The target was a DUF86 domain-containing protein from Desulfovibrionaceae, possibly a single domain of it, with the sequence: MNKTDLGIFKLLDDMRISSERILATLEGQTRESFLDSEASWAAQDIIARRLSIIGEAAASLSRKYPDFCEKHPEIPFRVIIGMRNILVHDYGAIDWMLVWNTIQQDIPPLFAHVCSLMQLLDAD

The starting binder was a nanobody (VHH) of 120 residues, numbered here sequentially along the chain: QVQLVESGGGLVQPGGSLRLSCAASGFLSDYLLLSWVRQAPGEGFEWVSSIVRGSGAYDGDSAKGRFTTSRDDAKNTLYLQMSNLQPEDTGVYYCATLGSYGDSYDKGSWGQGTQVTVSS

Here is the predicted structure of the unmutated complex.
């Protein structure tokens, strides 16, 4: 794997690790249990941190490897970067219902896409 | 290391259907991600679809609306149901696993592939 592919692979792996942790943290959770901050503050803290890491990795990919991002529209980089900005800049005003809906809709396909790209890069 | 064997490929006419199977020597339920990947002659690998444990199937652009990915844990088998096949779908189809080990990447295992040919 060449230096450029290794750089891309590392940023994808950062996204994979955090996507996996989100999925693991929420396994068996319901919307109601997640939104109950007294019961789920630790899960909420983990999710906020992991979404921020995913957004930062996506921002780095877009800055350092724009040609790669253009070739792979299956990863919605603009949307993912936007999620990070909401969490980083407005943490005290986080809309946990929006976070829950975003995770259910976007994190599993992101995990599948990121892992698949990593497998393809490693197979080369 | 899990051993993966694809089957069900063959020659079909455009518009036809095939069901591919992937048998495993170990438990497929141990893997967070199960994928179908294909390679057309002279091309690179293309992601077709994946199943994420605890969630569902997610399709690449080429598969959306035409292919259905599923697994049967009792039979320990991953399936790809392909419909409305076109010449562009011709290639070798591989199943693949990815094991997750927290912070460490595990590249997983690939099968040997099964040939799909869509031709008049």
């Amino acid at each position: 794997m060449n230096k450029t592919d290794l750089g891309i692979f590392k940023l994808l792996d950062d996204m994979r690790i955090s996507s996996e942790r989100i999925l693991a943290t929420l396994e068996g959770q319901t919307r109601e249990s997640f939104l109950d901050s007294e019961a789920s503050w630790a899960a909420q803290d983990i999710i906020a941190r992991r979404l921020s890491i995913i957004g930062e990795a996506a921002a780095s990919l877009s800055r350092k490897y724009p040609d790669f991002c253009e070739k792979h529209p299956e990863i919605p980089f603009r949307v993912i970067i936007g999620m990070r900005n909401i969490l980083v800049h407005d943490y005290g005003a986080i809309d946990w219902m929006l976070v829950w809906n975003t995770i259910q809709q976007d994190i599993p396909p992101l995990f599948a896409h990121v892992c698949s790209l990593m497998q393809l890069l490693d197979a080369d | 290391q899990v051993q993966l064997v694809e089957s069900g490929g063959g020659l079909v006419q455009p518009g036809g259907s095939l069901r591919l199977s992937c048998a495993a020597s170990g438990f497929l339920s141990d893997y967070l991600l199960l994928s179908w990947v294909r390679q057309a002659p002279g091309e690179g690998f293309e992601w077709v679809s994946s199943i994420v444990r605890g969630s569902g199937a997610y399709d690449g652009d080429s598969a959306k609306g035409r292919f259905t990915t599923s697994r049967d844990d009792a039979k320990n088998t991953l399936y790809l149901q392909m419909s409305n096949l076109q010449p562009e779908d011709t290639g070798v189809y591989y199943c693949a696993t990815l094991g997750s080990y927290g912070d460490s990447y595990d590249k997983g295992s690939w099968g040997q592939g099964t040939q799909v040919t869509v031709s008049s």

The site was a largely helical surface of the target. At the start, the binder's CDR1 lay against target Glu20, Phe111, Ala112 and Cys115, and its CDR2 covered Pro108, Pro109, Phe111 and Ala112. CDR3 reached target Phe9, Arg21, Cys115, Met118 and Asp122, while framework side chains rested on His113, Ser116 and Ala123.

Every structure and outcome here came from computation, and none was measured in an assay. A script chose the edits, and each candidate was built on the running best and compared with it.

## Candidate 1: S35L

The S35L substitution was predicted to reduce affinity for the target. Binder Ser35, in CDR1, had only grazed target Gln119. Leucine packed against that glutamine, and binder Tyr105 gained contact with target Asp122, so the extra contact brought no benefit. A small hydroxyl may suit the polar amide of Gln119 better than a bulky hydrocarbon does. The edit was dropped.

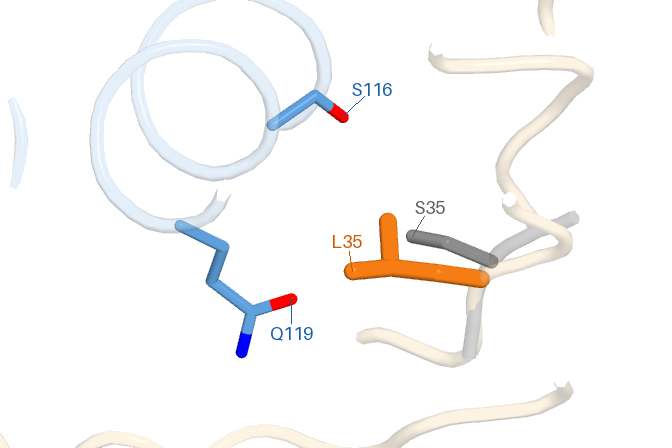
S35L is shown near target Ser116 and Gln119, with the old side chain in gray, the new one in orange and target residues in blue. In every panel, a dashed line is a polar contact in that particular model; a bond that most other predictions lack is treated as absent in the text.

## Candidate 2: S50D+G102E

Per the model, S50D+G102E probably impaired recognition of the target severely. Binder Ser50, in CDR2, had sat at the edge of target Ala112, and Gly102, in CDR3, had brushed target Arg16, Ile17, Glu20 and Arg21. The variant could not be placed reliably. A carboxylate beside nonpolar Ala112 could be costly, as could one crowded toward Glu20, but the two edits were not tested apart. Neither was kept.

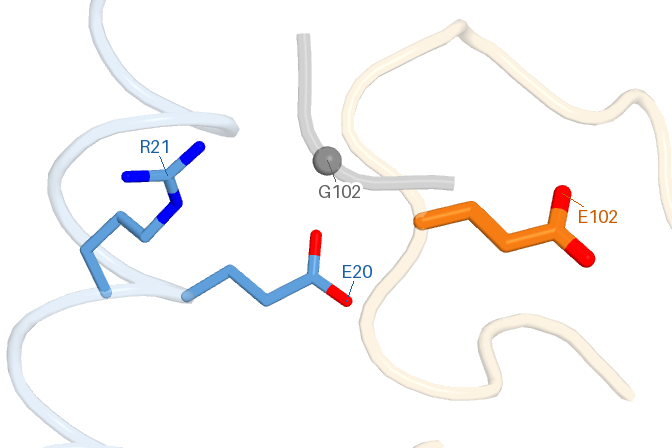
G102E is shown with target Glu20 and Arg21.

## Candidate 3: L33S

Carrying L33S, the binder was predicted to bind worse than the running best. Its Leu33, in CDR1, had packed against target Ala112 and Cys115. Serine touched target Phe111 but gave up those original partners. This hydrophobic patch probably needs a nonpolar side chain long enough to cover it, and leucine stayed.

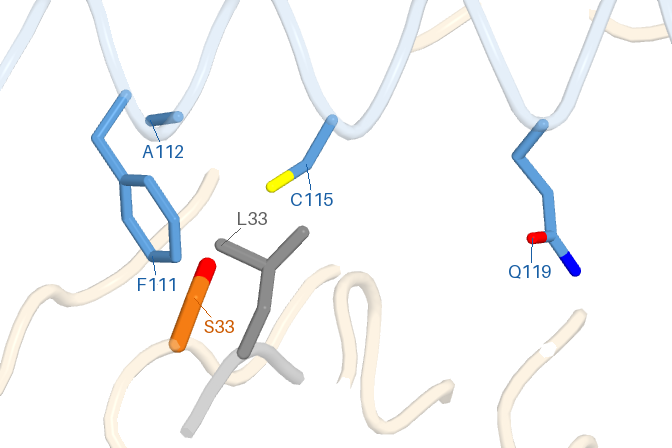
L33S is shown among target Phe111, Ala112, Cys115 and Gln119.

## Candidate 4: L98E

For L98E, the model expected binding to rise. Binder Leu98, in CDR3, had packed against target Cys115, whereas the glutamate lay close to target Glu20, a charge of the same sign. Binder Asp103 also lost its salt bridge to target Arg21, and binder Tyr105 left target Phe9 and Met118. These contacts did not explain the gain, though they suggested that CDR3 had settled differently. The L98E variant became the running best.

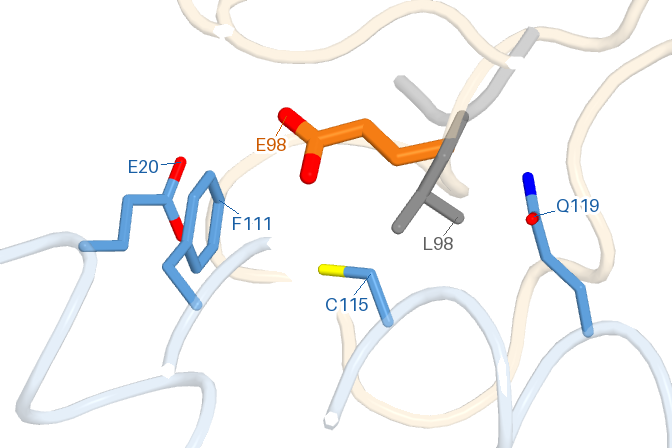
L98E is shown with target Glu20, Phe111, Cys115 and Gln119.

## Candidate 5: L33R

In the L33R variant, the binder's predicted hold on the target was much weaker. Binder Leu33 had by now been nestled against target Phe111, Ala112 and Cys115, and with arginine no dependable arrangement of the complex emerged. Those residues offer nothing to neutralize a buried positive charge. Taken with the serine result, this pointed to a need for medium-sized, nonpolar bulk, and Leu33 was retained.

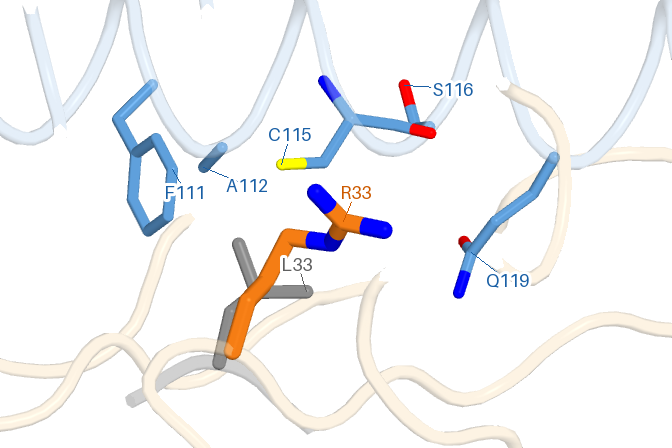
L33R is laid onto the earlier design's pose, beside target Phe111, Ala112, Cys115, Ser116 and Gln119.

## Candidate 6: D103S

With the binder modified by D103S, its predicted affinity for the target held steady. Binder Asp103, in CDR3, had made no lasting contact since L98E, and serine made none either. Its charge was apparently dispensable once the bridge to target Arg21 had gone. The running best stayed as it was.

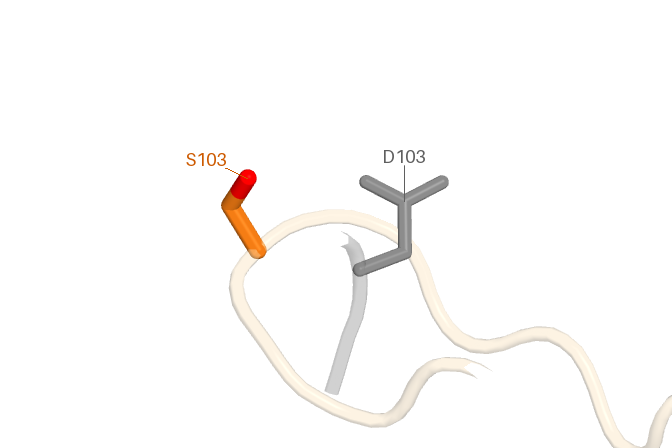
D103S is shown with the old binder laid onto the new pose and no target residue close enough to be drawn.

## Candidate 7: R53Y

The R53Y substitution was predicted to reduce affinity for the target sharply. Binder Arg53, in CDR2, had formed a salt bridge with target Glu27, and tyrosine found no steady partner. Binder Leu32 also came away from target Leu23. In CDR3, Ser100 met target Arg16, Asp103 regained target Arg21 and Tyr105 returned to target Phe9, but these gains did not compensate. The charge pair with Glu27 seemed to be an anchor, and the edit was discarded.

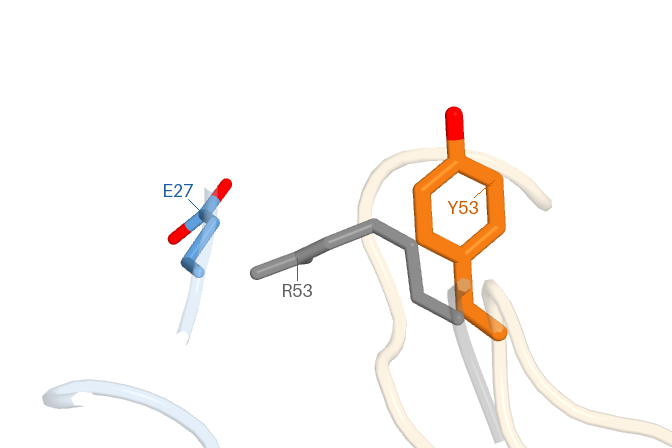
R53Y is shown with target Glu27.

## Candidate 8: V52T

Per the model, V52T probably impaired recognition of the target to a large degree. Binder Val52, in CDR2, had packed against target Phe111, and the threonine variant's position on the target was uncertain. Threonine has almost the shape of valine, with a hydroxyl in place of a methyl group. The likely cost was therefore polarity, since a hydroxyl buried against an aromatic ring sheds water without gaining a good hydrogen-bond partner. Valine stayed.

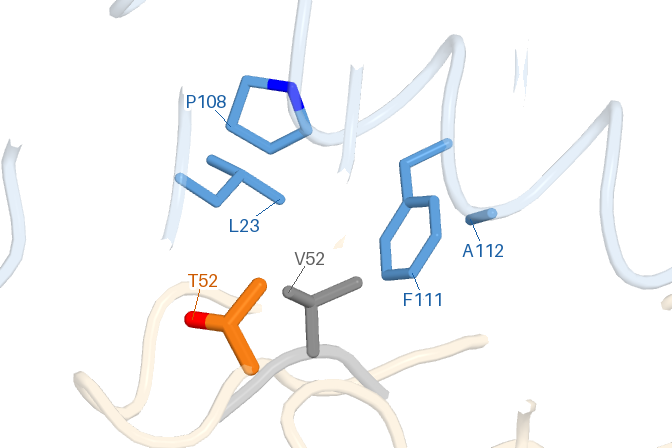
V52T is shown near target Leu23, Pro108, Phe111 and Ala112.

## Candidate 9: R53F

Carrying R53F, the binder was expected to bind far worse than the running best. Phenylalanine could not reproduce the salt bridge from binder Arg53 to target Glu27, and the model found no convincing placement. An aromatic ring had now fared badly here both with and without a hydroxyl, which supported a need for arginine's charge and reach. Arg53 was kept.

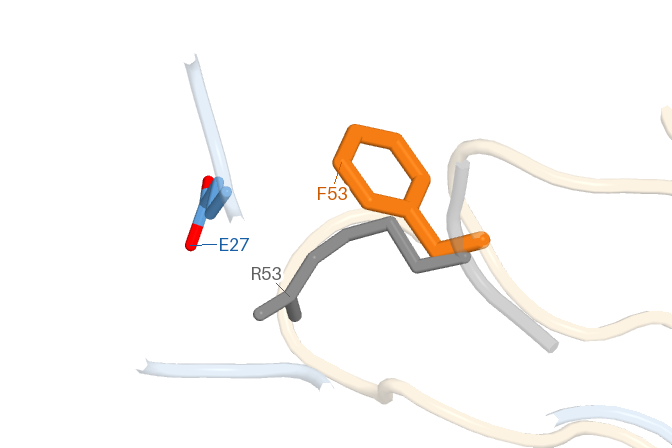
R53F is shown with target Glu27.

## Candidate 10: Y58W+G102A

For Y58W+G102A, the model expected binding to fall steeply. Binder Tyr58, in CDR2, had lain across target Pro108, Pro109 and Ala112, while binder Gly102 had no stable contact. The variant did not dock with confidence. Aromatic rings pack well on proline, but tryptophan may have been too large; alternatively, alanine may have restricted a CDR3 bend that glycine allowed. The two effects could not be separated, and both edits were dropped.

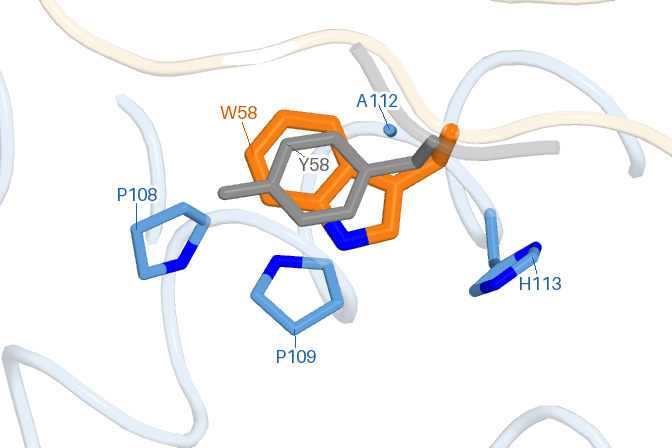
Y58W is shown with target Pro108, Pro109, Ala112 and His113.

## Candidate 11: S104H

In the S104H variant, the binder's computed hold on the target was essentially unchanged. Binder Ser104, in CDR3, had no steady partner, and histidine only skimmed target Arg16. The neighboring Tyr105 recovered its packing on target Phe9 and Met118 without a clear benefit. Position 104 appeared peripheral and tolerant, and the edit was not carried forward.

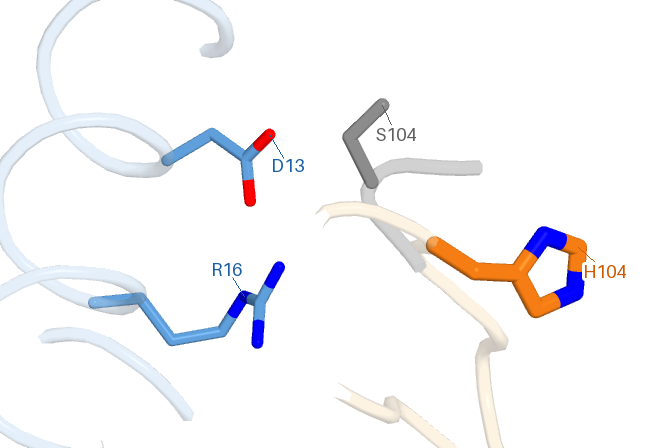
S104H is shown near target Asp13 and Arg16.

## Candidate 12: V52I+S104N

With the binder modified by V52I+S104N, its predicted affinity for the target rose. Binder Ile52 kept valine's contact with target Phe111 and extended to target Pro108. Binder Asn104, like the serine before it, stayed clear of the target. Fuller hydrophobic packing at position 52 was a plausible cause and fitted the poor result with threonine, although neither edit was tried alone. Both joined L98E in the running best.

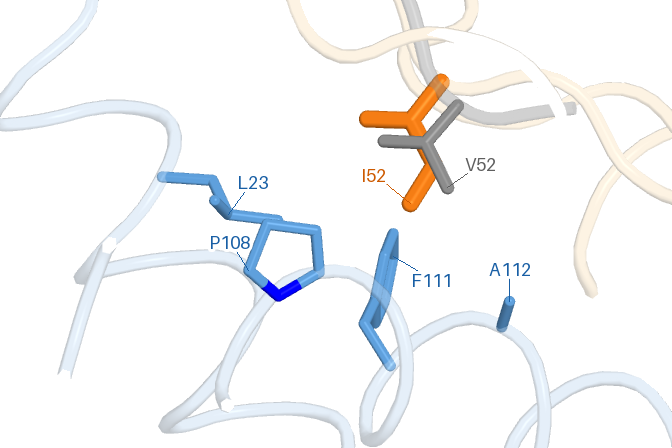
V52I is shown among target Leu23, Pro108, Phe111 and Ala112.

## Candidate 13: Y58R+Y105W

The Y58R+Y105W substitutions were predicted to reduce affinity for the target greatly. Binder Tyr58 had covered target Pro108, Pro109 and Ala112, and binder Tyr105 had hydrogen-bonded to target Asp122. No trustworthy complex was obtained for the variant. Arginine would bring charge to a nonpolar surface, and tryptophan lacks tyrosine's hydroxyl, so either could have been responsible. Both tyrosines stayed.

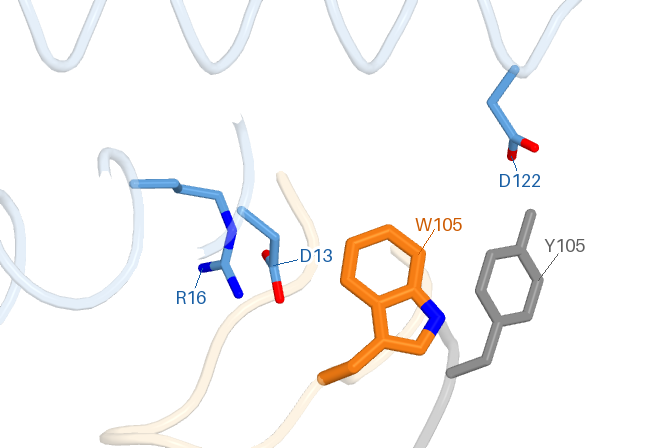
Y105W is laid onto the earlier design's pose, with target Asp13, Arg16 and Asp122.

## Candidate 14: T97L

Per the model, T97L probably impaired recognition of the target badly. Binder Thr97, at the base of CDR3, had made a backbone hydrogen bond to target Gln119. Leucine made no lasting contact, and the binder shifted on the target.

Binder Ser35 lost its hydrogen bond to target Gln119, Phe45 left target Ala123, and Ile52 left target Phe111. New contacts from binder Trp47 to target Ala112, and from Ser100 and the Gly102 backbone to target Arg16, did not make up for this. Because the bond at position 97 involved the backbone, threonine's side chain probably mattered indirectly, by shaping the loop. The edit was rejected.

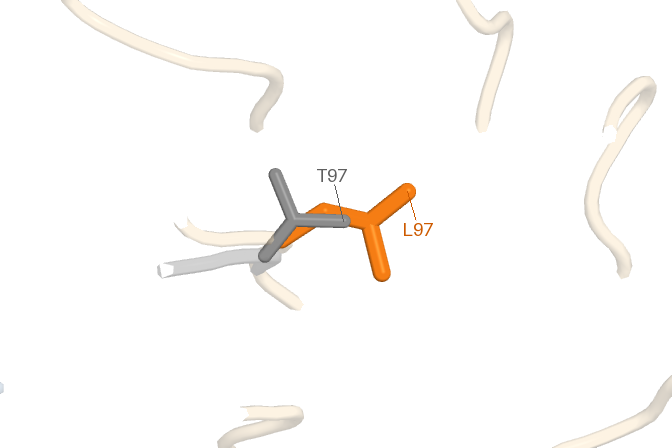
T97L is shown with the old binder laid onto the new pose and no target residue near enough to be drawn.

## Candidate 15: S55G

Carrying S55G, the binder was modelled as binding far worse than the running best. Its Ser55, in CDR2, had rested on target Pro108. Glycine lost that contact and the binder moved, separating its Ser35 from target Gln119, Ile52 from target Phe111 and Tyr58 from target Ala112.

Binder Phe45, Asp103 and Tyr105 picked up target Leu120, Arg21 and Met118, respectively, to no avail. Removing the side chain probably both reduced packing and loosened CDR2. The edit was dropped.

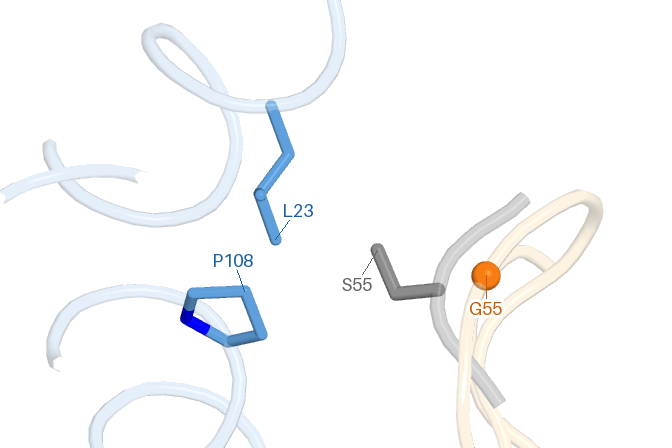
S55G is shown with target Leu23 and Pro108.

## Candidate 16: I52T+S100R

For I52T+S100R, the model expected binding to fall a long way. Binder Ile52 had packed against target Pro108 and Phe111, and Ser100, in CDR3, had hydrogen-bonded to target Arg16. The variant's placement was unreliable. Threonine at position 52 had already done poorly alone and may have sufficed to cause the loss. Arginine at position 100 might also repel target Arg16, but its share was unknown. Neither edit was kept.

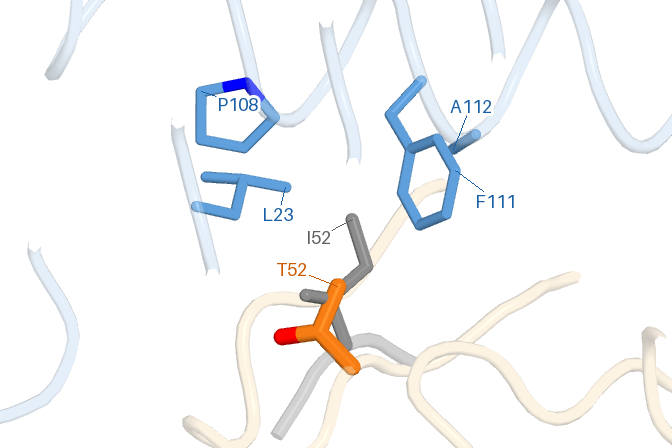
I52T is laid onto the earlier design's pose, near target Leu23, Pro108, Phe111 and Ala112.

## Candidate 17: S55Y

In the S55Y variant, the binder's predicted hold on the target was stronger. Binder Tyr55 kept serine's contact with target Pro108, packed against target Leu23 and hydrogen-bonded to that leucine's backbone. Binder Ile52 also reached Leu23, while Leu32 let go of it, and binder Glu98 formed a salt bridge with target Arg16.

Tyrosine probably suited this spot because its ring covered nonpolar surface while its hydroxyl found a backbone partner. That reading agreed with the loss seen with glycine. The edit was carried forward.

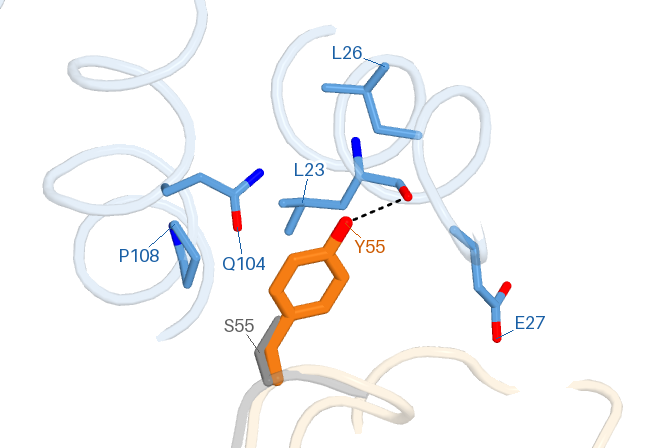
S55Y is shown with target Leu23, Leu26, Glu27, Gln104 and Pro108.

## The final design

The overall best carried V52I+S55Y+L98E+S104N. It was predicted to bind far better than the starting nanobody, with a confidently modelled interface.

Its sequence was: QVQLVESGGGLVQPGGSLRLSCAASGFLSDYLLLSWVRQAPGEGFEWVSSIIRGYGAYDGDSAKGRFTTSRDDAKNTLYLQMSNLQPEDTGVYYCATEGSYGDNYDKGSWGQGTQVTVSS

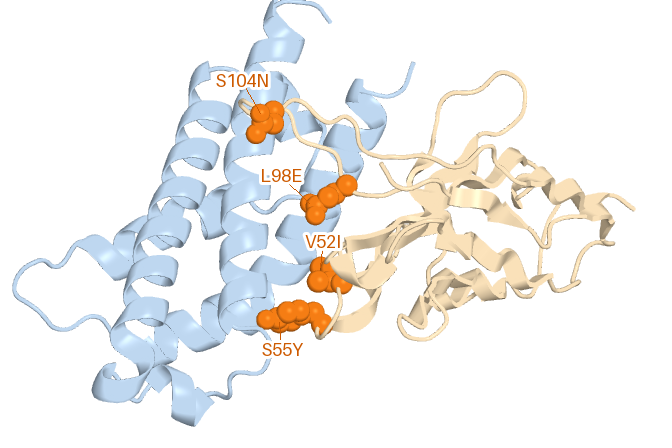
The whole final complex is shown with the target in pale blue, the binder in pale orange and the side chains that differ from the start as orange spheres.

## What this target wants from a binder

The predictions favored a nonpolar center over target Leu23, Pro108, Pro109, Phe111, Ala112 and Cys115. The binder covered it with leucines at 32 and 33, isoleucine at 52, and tyrosines at 55 and 58. Its framework residues Phe45, Trp47 and Trp110 extended the packing to target His113, Ser116 and Ala123, though they were never varied.

Around that center, the predictions favored matched polar partners: binder Arg53 for target Glu27, Glu98 for target Arg16, and Ser35 and Thr97 near target Gln119. In the final model, binder Gly99 and Ser100 also hydrogen-bonded to target Arg16, the Tyr101 and Gly102 backbones to target Asp13, and Tyr105 to target Asp122. Binder Tyr101 covered target Phe9 and Met118. Positions 103 and 104 tolerated the polar changes tried.

The predictions argued against polar or charged side chains at binder positions 33 and 52, aromatics in place of Arg53, leucine at 35 or 97, and glycine at 55. Changes at 50, 58, 100, 102 and 105 fared poorly too, but were tried only in pairs, so the case against each was less certain.